Target, a DUF3467 domain-containing protein from Thermoprotei: MMRVPKIIEKDGIIDEAKYSDVVRISHTYTSFILDFGYFIPPREGEEPKIYIHTRIYMSPQHAKLLLKALQDNIRKYEQKVGEIRLPEKREERPSTIIM

Starting antibody Fv: VH: QVQLQESGPGLVKPSETLSLTCTVSGGSRSISWYYWGWIRQPPGKGLEWIGSIFYNGGLFYNPSLKSRVTISVDTSKNQFSLKMNSMTAADTAVYYCARIQPEPDKKNPSKPLYYFEYWGQGTLVTVSS VL: QSALTQPPSVSGAPGQRVAISCTGSSANVRGGNAVHWYQQLPRTAPKLLIYGNDERPSGVPDRFSGSQSGTSASLVITGLQPEDEADYFCQSFIFPTFTEVFGTGTKVTVL

The two are predicted to dock like this:
């Protein structure tokens, strides 16, 4: 028997998946907080908005492990698919927020 | 008022590459604030989505066209472009550029609506020997 | 790519009510993906008519309305007028593939 834990998924998890292109990262003494949402460009006469729909708490240890896991997966993606090209890095539009 | 205008050749030879540019004018902000798409319509037929560029440079393409399509942005010129390789007669169509508006869905706001709010007037591209 | 199915044509006399269905697979419509509608007058670009199933942008007459139920969405035109003669397309955005899907199109004829 494998010693890897069994994965149990919530029913309908695929249909309930959420979209995010903005993340706000902050921390308290005991937790990292990841707020996920998306950018809403302004229509004429409106202000730009960010809609936050999900807040995730995790330990500082888990946040550090997540960083490594994400880095590893990005490397695998770029080896298979090609370089992830990012837009010019200016402060013209928000994409990441700090505390 | 935001206006979009397609430009490029009206005639392309088979096997060659189509290159179209959409010029955006009349807006108060840089093209980089917004989401953009390309759609085509063969004469007398329906609309077919080609691809889109999303916030932070995310690129998404129609799977049936993905191998031959590239979308790019030039913020200094307020333009975004479409390149489509290996053109054939089946690619004869009116090509539209459009702006995509994300909007929270009242029923499920964790997934934004993505619809085409502003359209260019379209440009006919004919693929002929 | 999969398409959203619409009737090829519908017709009505001035002042009448017409309805256009937009039916997709369970992955397209039932998955909670909202439906948007476009009007395309002859030899012109499409114009947004309804978004988010039932929202009208500014400038769209209230005789145009939309709804969604189950795997089907509907556009209703009441008080049909000669200028409503056009092609009408539904459209949806599909997660997680991030793909846009248009309906097959419906020609509305005013008799």
């Amino acid at each position: 028997m494998m010693r890897v834990p069994k994965i149990i998924e919530k029913d309908g998890i695929i249909d309930e998946a959420k979209y995010s292109d903005v993340v706000r990262i902050s921390h308290t003494y005991t937790s990292f907080i990841l707020d996920f949402g998306y950018f809403i460009p302004p229509r004429e006469g409106e202000e730009p908005k960010i809609y936050i729909h999900t807040r995730i708490y995790m330990s500082p240890q888990h946040a550090k492990l997540l960083l490594k896991a994400l880095q590893d997966n990005i490397r695998k993606y770029e080896q298979k698919v090609g370089e992830i090209r990012l837009p010019e890095k200016r402060e013209e539009r928000p994409s990441t927020i700090i505390m | 008022q935001v206006q979009l205008q397609e430009s490029g050749p009206g005639l392309v030879k088979p096997s060659e590459t189509l290159s179209l540019t959409c010029t955006v004018s009349g807006g108060s902000r840089s093209i980089s604030w917004y989401y953009w798409g390309w759609i085509r319509q063969p004469p007398g037929k329906g609309l077919e989505w080609i691809g889109s560029i999303f916030y932070n440079g995310g690129l998404f393409y129609n799977p049936s066209l993905k191998s031959r399509v590239t979308i790019s942005v030039d913020t200094s010129k307020n333009q975004f472009s479409l390149k489509m390789n290996s053109m054939t007669a089946a690619d004869t169509a009116v090509y539209y550029c459009a702006r995509i508006q994300p909007e929270p869905d009242k029923k499920n706001p964790s997934k934004p609506l993505y619809y085409f709010e502003y359209w260019g007037q379209g440009t006919l591209v004919t693929v002929s020997s | 790519q999969s398409a959203l199915t619409q009737p090829p044509s519908v017709s009505g006399a001035p002042g009448q009510r017409v309805a256009i269905s937009c039916t997709g697979s369970s992955a397209n419509v039932r998955g909670g993906n909202a439906v948007h509608w476009y009007q395309q007058l002859p030899r012109t670009a499409p114009k947004l008519l309804i978004y988010g199933n039932d929202e009208r942008p500014s400038g769209v007459p209230d005789r145009f309305s939309g709804s969604q139920s189950g795997t089907s969405a509907s556009l209703v035109i009441t008080g049909l007028q000669p200028e409503d003669e056009a092609d009408y397309f539904c459209q949806s955005f599909i997660f997680p593939t991030f793909t846009e899907v248009f309906g097959t199109g419906t020609k509305v004829t005013v008799l």

The site centers on the target's Y38–P48 stretch, flanked by D15–D21 and part of the C-terminal tail. Antibody residues carry HC (heavy chain) or LC (light chain), numbered sequentially along each chain; unprefixed residues are the target's. Nothing here is measured: all structures and effects on binding are model predictions. Each design is built on, and compared with, the best so far, called the reference.

Design 1 is HC R29A+Y34E+E103L. HC R29 rests on P42, HC Y34 covers P41 and P42 and hydrogen-bonds to the P42 backbone, and HC E103 pairs with R43. It ranks worse. HC A29 still reaches P42 and HC E34 takes up a salt bridge to R43, while HC L103 only grazes Y38. The replacement charge pair may not make up for the lost proline packing.

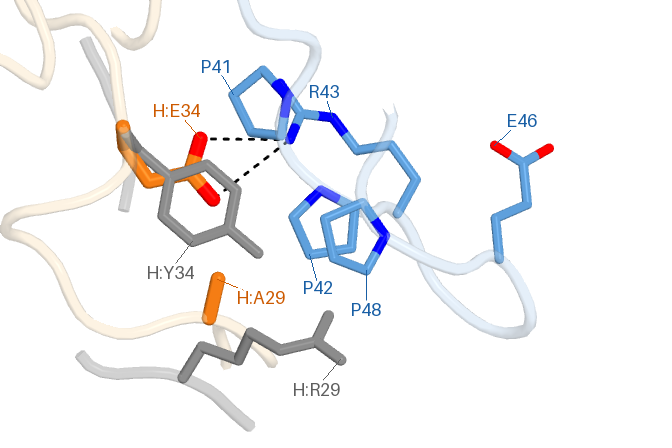
HC Y34E and R29A near P41, P42 and R43, with old side chains gray, new ones orange and target residues blue. Each close-up shows one of several predicted models, with close polar atoms joined by dashes; some don't hold up in repeat predictions, and the text doesn't count them.

Design 2, HC S32P+P104E+P112S, alters a backbone hydrogen bond to R93, packing on I40, and packing on Y19 and Y38, respectively. The predicted effect is strongly negative. No reliable pose emerges, so the cause is uncertain. Proline could distort CDR-H1, while removing two prolines could loosen CDR-H3 and leave polar groups facing hydrophobic surface.

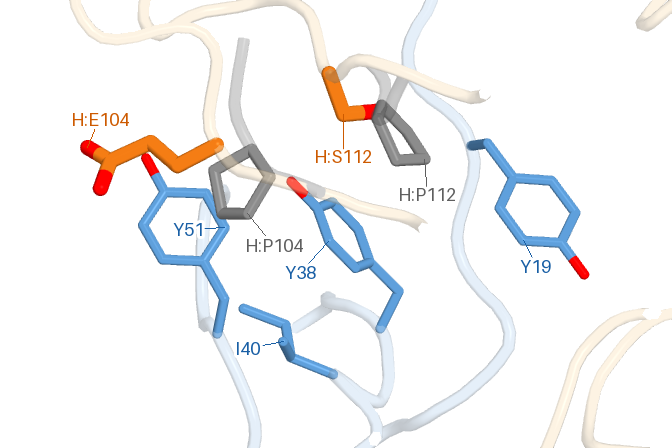
HC P112S and P104E with Y19, Y38, I40 and Y51.

In design 3, HC R29Y+S32T+P102E, the outgoing residues touch P42, R93 and P41, respectively. It is computed to be unfavorable. HC Y29 adds P48 packing and a hydrogen bond to the E46 backbone, but HC T32 loses contact and HC E102 lands near D21. Repulsion between those carboxylates is a plausible cost.

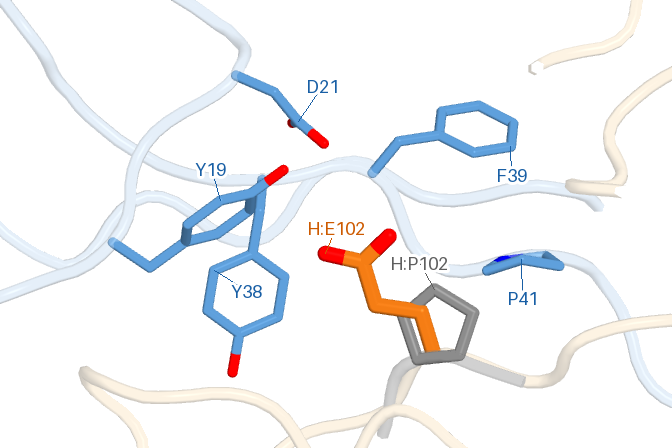
HC P102E beside D21, Y38 and P41.

Design 4 is HC Y55Q+Q101V+E103W. HC Y55 lies against D21, F39 and R93–S95, HC Q101 bonds to the P41 backbone and touches R43, and HC E103 pairs with R43. The combination is predicted to be neutral. HC Q55 hydrogen-bonds to R93, HC V101 loses contact, and HC W103 packs on I40 and R43. The indole's packing may offset the salt bridges to R43 lost from HC positions 103 and 117.

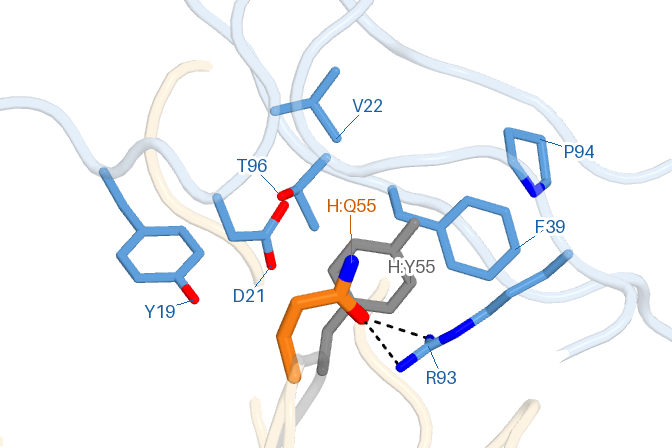
HC Y55Q among D21, F39, R93 and T96.

Design 5, HC S32Y+Y34N+N56T, replaces the residue whose backbone binds R93, the ring over P41 and P42, and an asparagine skimming D21 and the tail. The calculation disfavors it. HC T56 packs on P87, but HC Y32 and HC N34 make only glancing contacts. Weaker CDR-H1 packing is a likely contributor, especially as HC W33 also leaves P48 and E92.

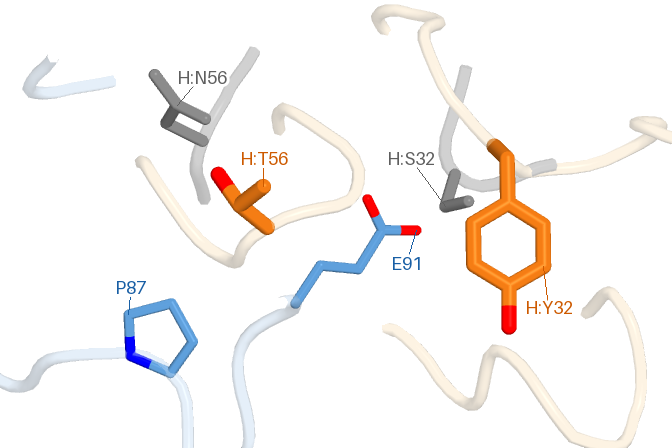
HC N56T and S32Y near P87 and E91, with the old binder overlaid on the new pose.

Design 6 is HC P112R+Y114F+Y115Q. HC P112 sits against Y19 and Y38, HC Y114 brushes Y19, and HC Y115 hydrogen-bonds to R43. It ranks about level with the reference. HC R112 keeps both tyrosine contacts and bonds to D21 and the F39 backbone, while HC F114 settles onto Y19. HC Q115 lets go of R43, perhaps canceling those gains.

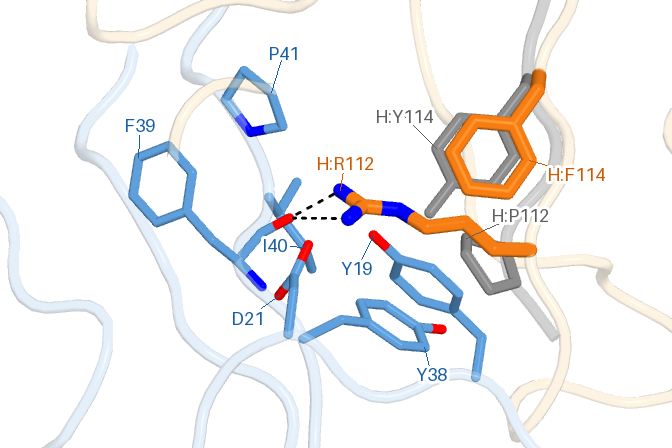
HC P112R and Y114F around Y19, D21, Y38 and F39.

Design 7 combines HC R29Y+N56T with LC P57A. Of the old residues, HC R29 touches P42, HC N56 is marginal and LC P57 has no stable contact. The predicted effect is negligible. HC Y29 again extends to P48, while the other two remain peripheral. That extra packing brings no evident gain in this combination.

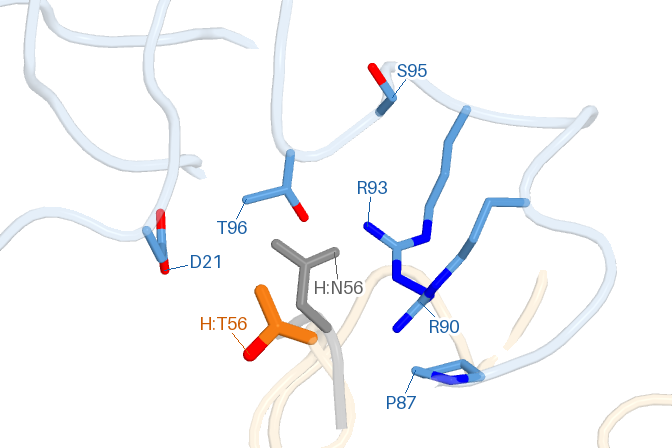
HC N56T near D21, P87, R93 and T96.

Design 8 is HC N56M+P102A with LC F95H, affecting the loose tail contact, packing on P41 and packing on Y19, respectively. Its rank is essentially unchanged. HC M56 just reaches M99, and HC A102 and LC H95 keep their predecessors' partners. A methyl group seems sufficient against P41, without the charge that HC E102 put near D21.

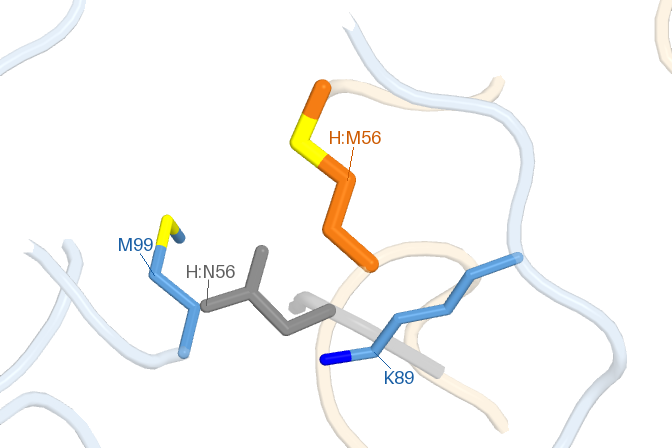
HC N56M near K89 and M99, with the old binder overlaid on the new pose.

Design 9 is HC P109Q+S110H+P112W. HC P109 binds Y38 through its backbone and packs on Y51, HC S110 touches K18 and H53 and pairs backbones with Y19, and HC P112 meets Y19 and Y38. It is computed to be neutral. Those backbone bonds disappear, but HC H110 finds E16, HC W112 keeps both tyrosines, and HC P104 gains Y51. The loop appears to trade hydrogen bonds for packing.

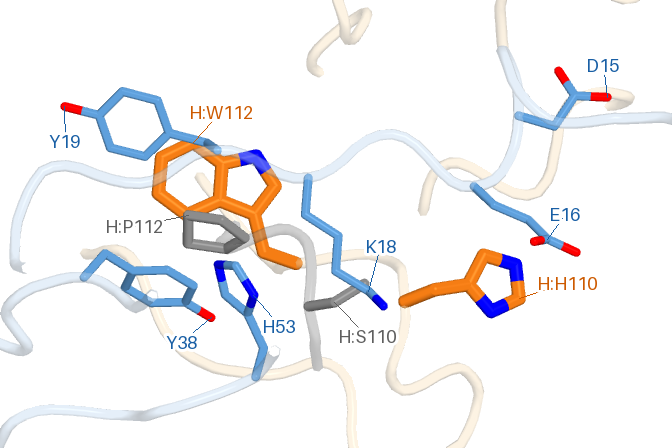
HC S110H and P112W with E16, K18, Y19 and Y38.

Design 10 is HC W33Y+Y55F+P102A. HC W33 spans F39, P42, P48 and E92, HC Y55 touches D21 and F39 and bonds to the tail backbone, and HC P102 rests on P41. It ranks better and becomes the reference. HC Y33 keeps P42 and P48, HC F55 packs on F39 and M99, and HC A102 holds P41. HC R29 now also bonds to the E46 backbone and pairs with E47. The trimmed rings may seat the binder better, though no change is tested alone.

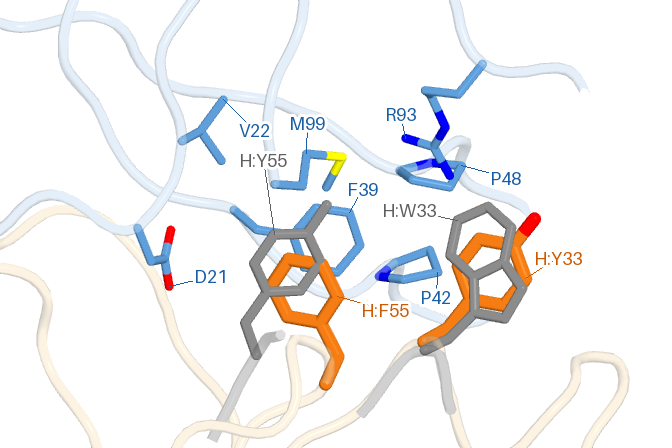
HC Y55F and W33Y with F39, P42, P48 and M99.

Design 11, HC R29M+Y34I+F55N+S110G, removes side chains touching P42 and E46–P48, P41 and P42, F39 and M99, and K18 and H53, respectively. The calculation shows no real preference. Most of that packing vanishes, though HC G110 keeps the backbone bond to Y19, HC Y33 gains F39 and HC R99 bonds to the P42 backbone. The contacts do not explain why so much loss is tolerated.

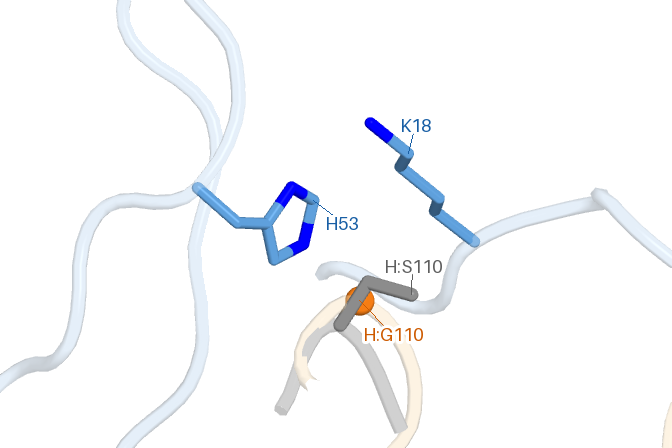
HC S110G beside K18 and H53.

Design 12 is HC R29Y+K111R+Y114F with LC F95H. HC R29 engages P42 and E46–P48, HC K111 bonds to the D15 backbone, HC Y114 skims Y19 and D21, and LC F95 packs on Y19. This set is predicted to be beneficial and is carried forward. HC Y29 keeps everything but the E47 salt bridge, and HC F114 packs on Y19 as LC H95 recedes. HC R111 bonds to the backbones of I14, D15 and A17, as suits a guanidinium with several donors. It is a plausible contributor, since the other changes appeared earlier without a gain, albeit in different company.

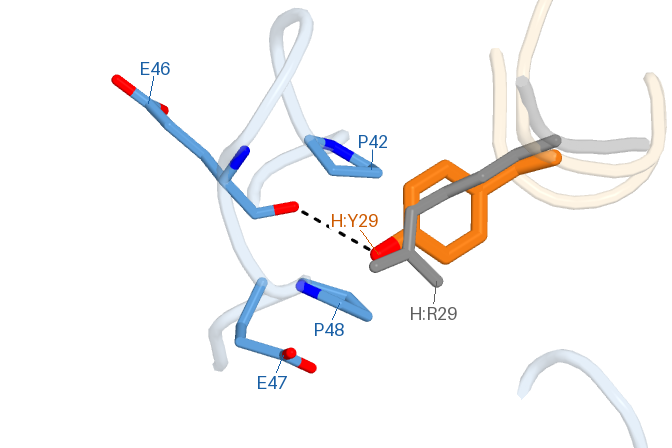
HC R29Y against P42, E46, E47 and P48.

Design 13 is HC Y29R+S32M+N56W+F114L. HC Y29 touches P42, E46 and P48, HC S32 now bonds to E92 and R93, HC N56 remains marginal, and HC F114 lies on Y19. The predicted effect is negative. HC R29 recovers E47 and HC W56 packs on R93 and M99, but HC M32 and HC L114 lose contact. Losing the ring on Y19 may matter, as may the packing HC F55 gives up beside the new tryptophan.

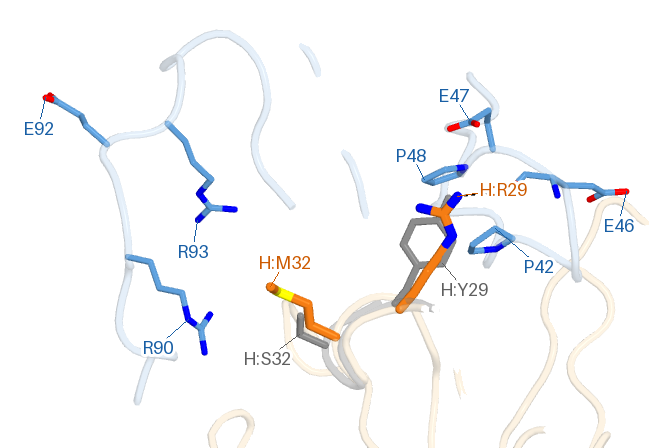
HC Y29R and S32M with P42, E47, E92 and R93.

Design 14 joins HC G26N+P109V to LC Y51R. HC G26 has no lasting contact, HC P109 meets Y38 and Y51, and LC Y51 grazes R43. It ranks alongside the reference. HC N26 stays clear, and HC V109 reproduces the proline's contacts, suggesting that the ring is dispensable. LC R51 puts positive charge near R43 without an evident net penalty.

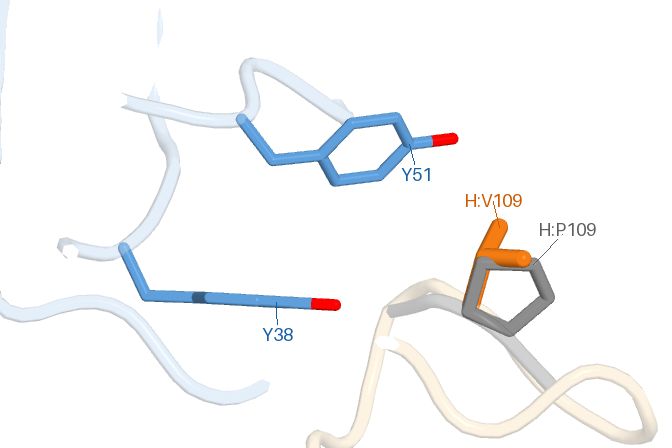
HC P109V against Y38 and Y51.

Design 15 is HC Y35H+K107R with LC N28K. HC Y35 bonds to D21 and the F39 backbone and packs on P41; the other two have no persistent contacts. It is favored by the calculation and takes over as the reference. HC H35 only brushes D21 and P41, HC R107 and LC K28 stay off the target, and HC F55 shifts from R93 and P94 toward M99. These contacts offer no clear explanation for the gain.

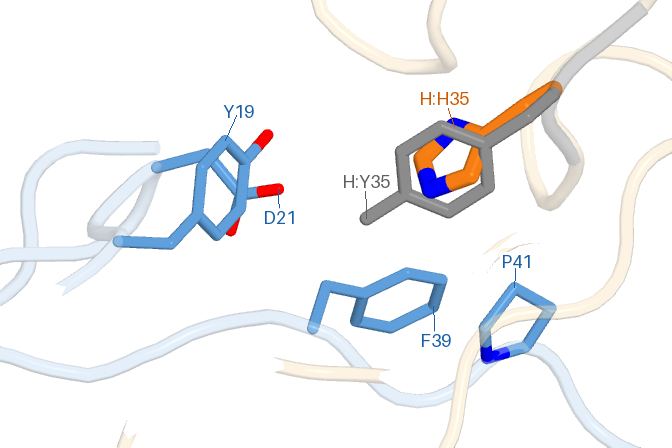
HC Y35H near D21, F39 and P41.

Design 16 is HC S28A+Y29L+Y115Q with LC F98M. The old residues contact, respectively, E44, the P42/E46/P48 patch, R43 and Y19. It is predicted to be neutral. HC A28 holds E44 through its backbone and LC M98 keeps Y19, while HC L29 retains only P42 and HC Q115 loosens from R43. New contacts, including HC V2 on E44, may compensate.

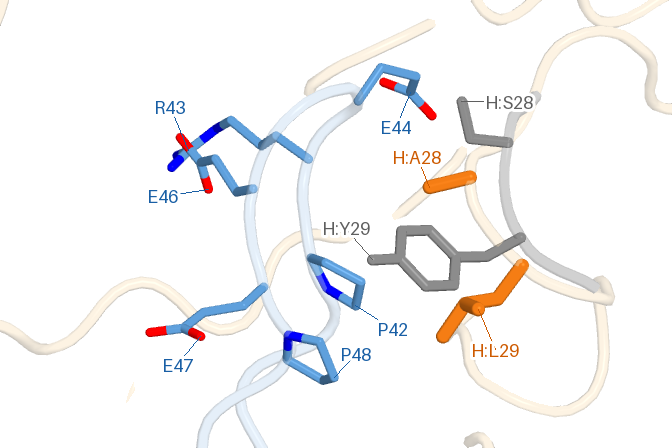
HC Y29L and S28A around P42, E44 and P48.

Design 17, HC E103M with LC Y51Q+F98T, replaces a salt bridge to R43, a faint R43 contact and packing on Y19. The ranking hardly moves. HC M103 and LC Q51 only skim the target, and LC T98 disengages as LC H95 moves onto Y19. As in design 4, this salt bridge looks expendable.

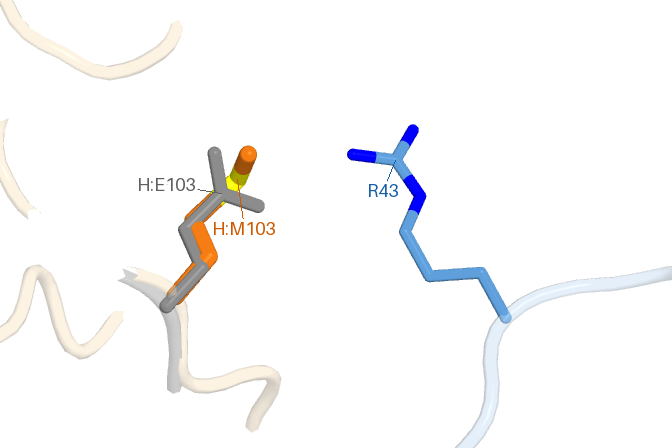
HC E103M beside R43.

Design 18 is HC Y29F+S32L+R111L. HC Y29 packs on P42 and P48 and bonds to E46, HC S32 has no stable partner in this reference, and HC R111 binds the I14, D15 and A17 backbones. No appreciable effect is predicted. HC F29 keeps the prolines but loses the hydrogen bond, HC L32 packs on E92 and R93, and HC L111 rests on K18. Added tail packing may balance the lost polar contacts.

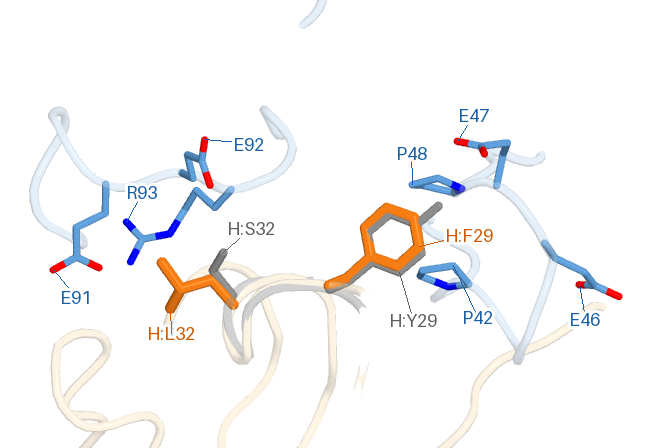
HC Y29F and S32L with P42, P48, E92 and R93.

Design 15 is the overall best, ranking far better than the start, with a confidently predicted interface. It carries HC R29Y+W33Y+Y35H+Y55F+P102A+K107R+K111R+Y114F and LC N28K+F95H.

Final sequence: VH: QVQLQESGPGLVKPSETLSLTCTVSGGSYSISYYHWGWIRQPPGKGLEWIGSIFFNGGLFYNPSLKSRVTISVDTSKNQFSLKMNSMTAADTAVYYCARIQAEPDKRNPSRPLFYFEYWGQGTLVTVSS VL: QSALTQPPSVSGAPGQRVAISCTGSSAKVRGGNAVHWYQQLPRTAPKLLIYGNDERPSGVPDRFSGSQSGTSASLVITGLQPEDEADYFCQSFIHPTFTEVFGTGTKVTVL

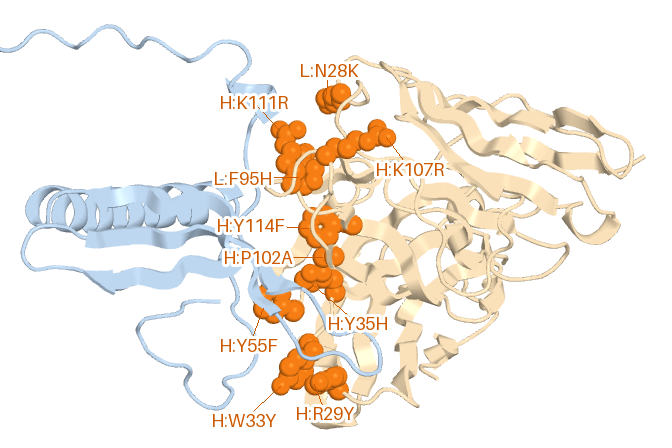
The final complex, with the target pale blue, the binder pale orange and changed side chains as orange spheres.

Against this target, the predictions favor aromatic rings at HC 29, 33 and 34 over the P41/P42/P48 prolines, and phenylalanine at HC 55 against F39 and M99. A small nonpolar residue at HC 102 suits P41. CDR-H3 covers Y19, Y38, I40 and Y51 with HC P104, P109, P112 and F114, while HC R111 supplies donors to the backbone around D15. HC E103, Y115 and E117 surround R43, although each of their contacts is lost in some neutral design.

The predictions argue against glutamate at HC 102 near D21, glutamate or asparagine at HC 34, and above all HC S32P+P104E+P112S. Serine is the safest choice at HC 32, where only leucine appears in a design that holds its rank. Because every design combines changes, these preferences are inferences, and the support is firmest for the combinations as tested.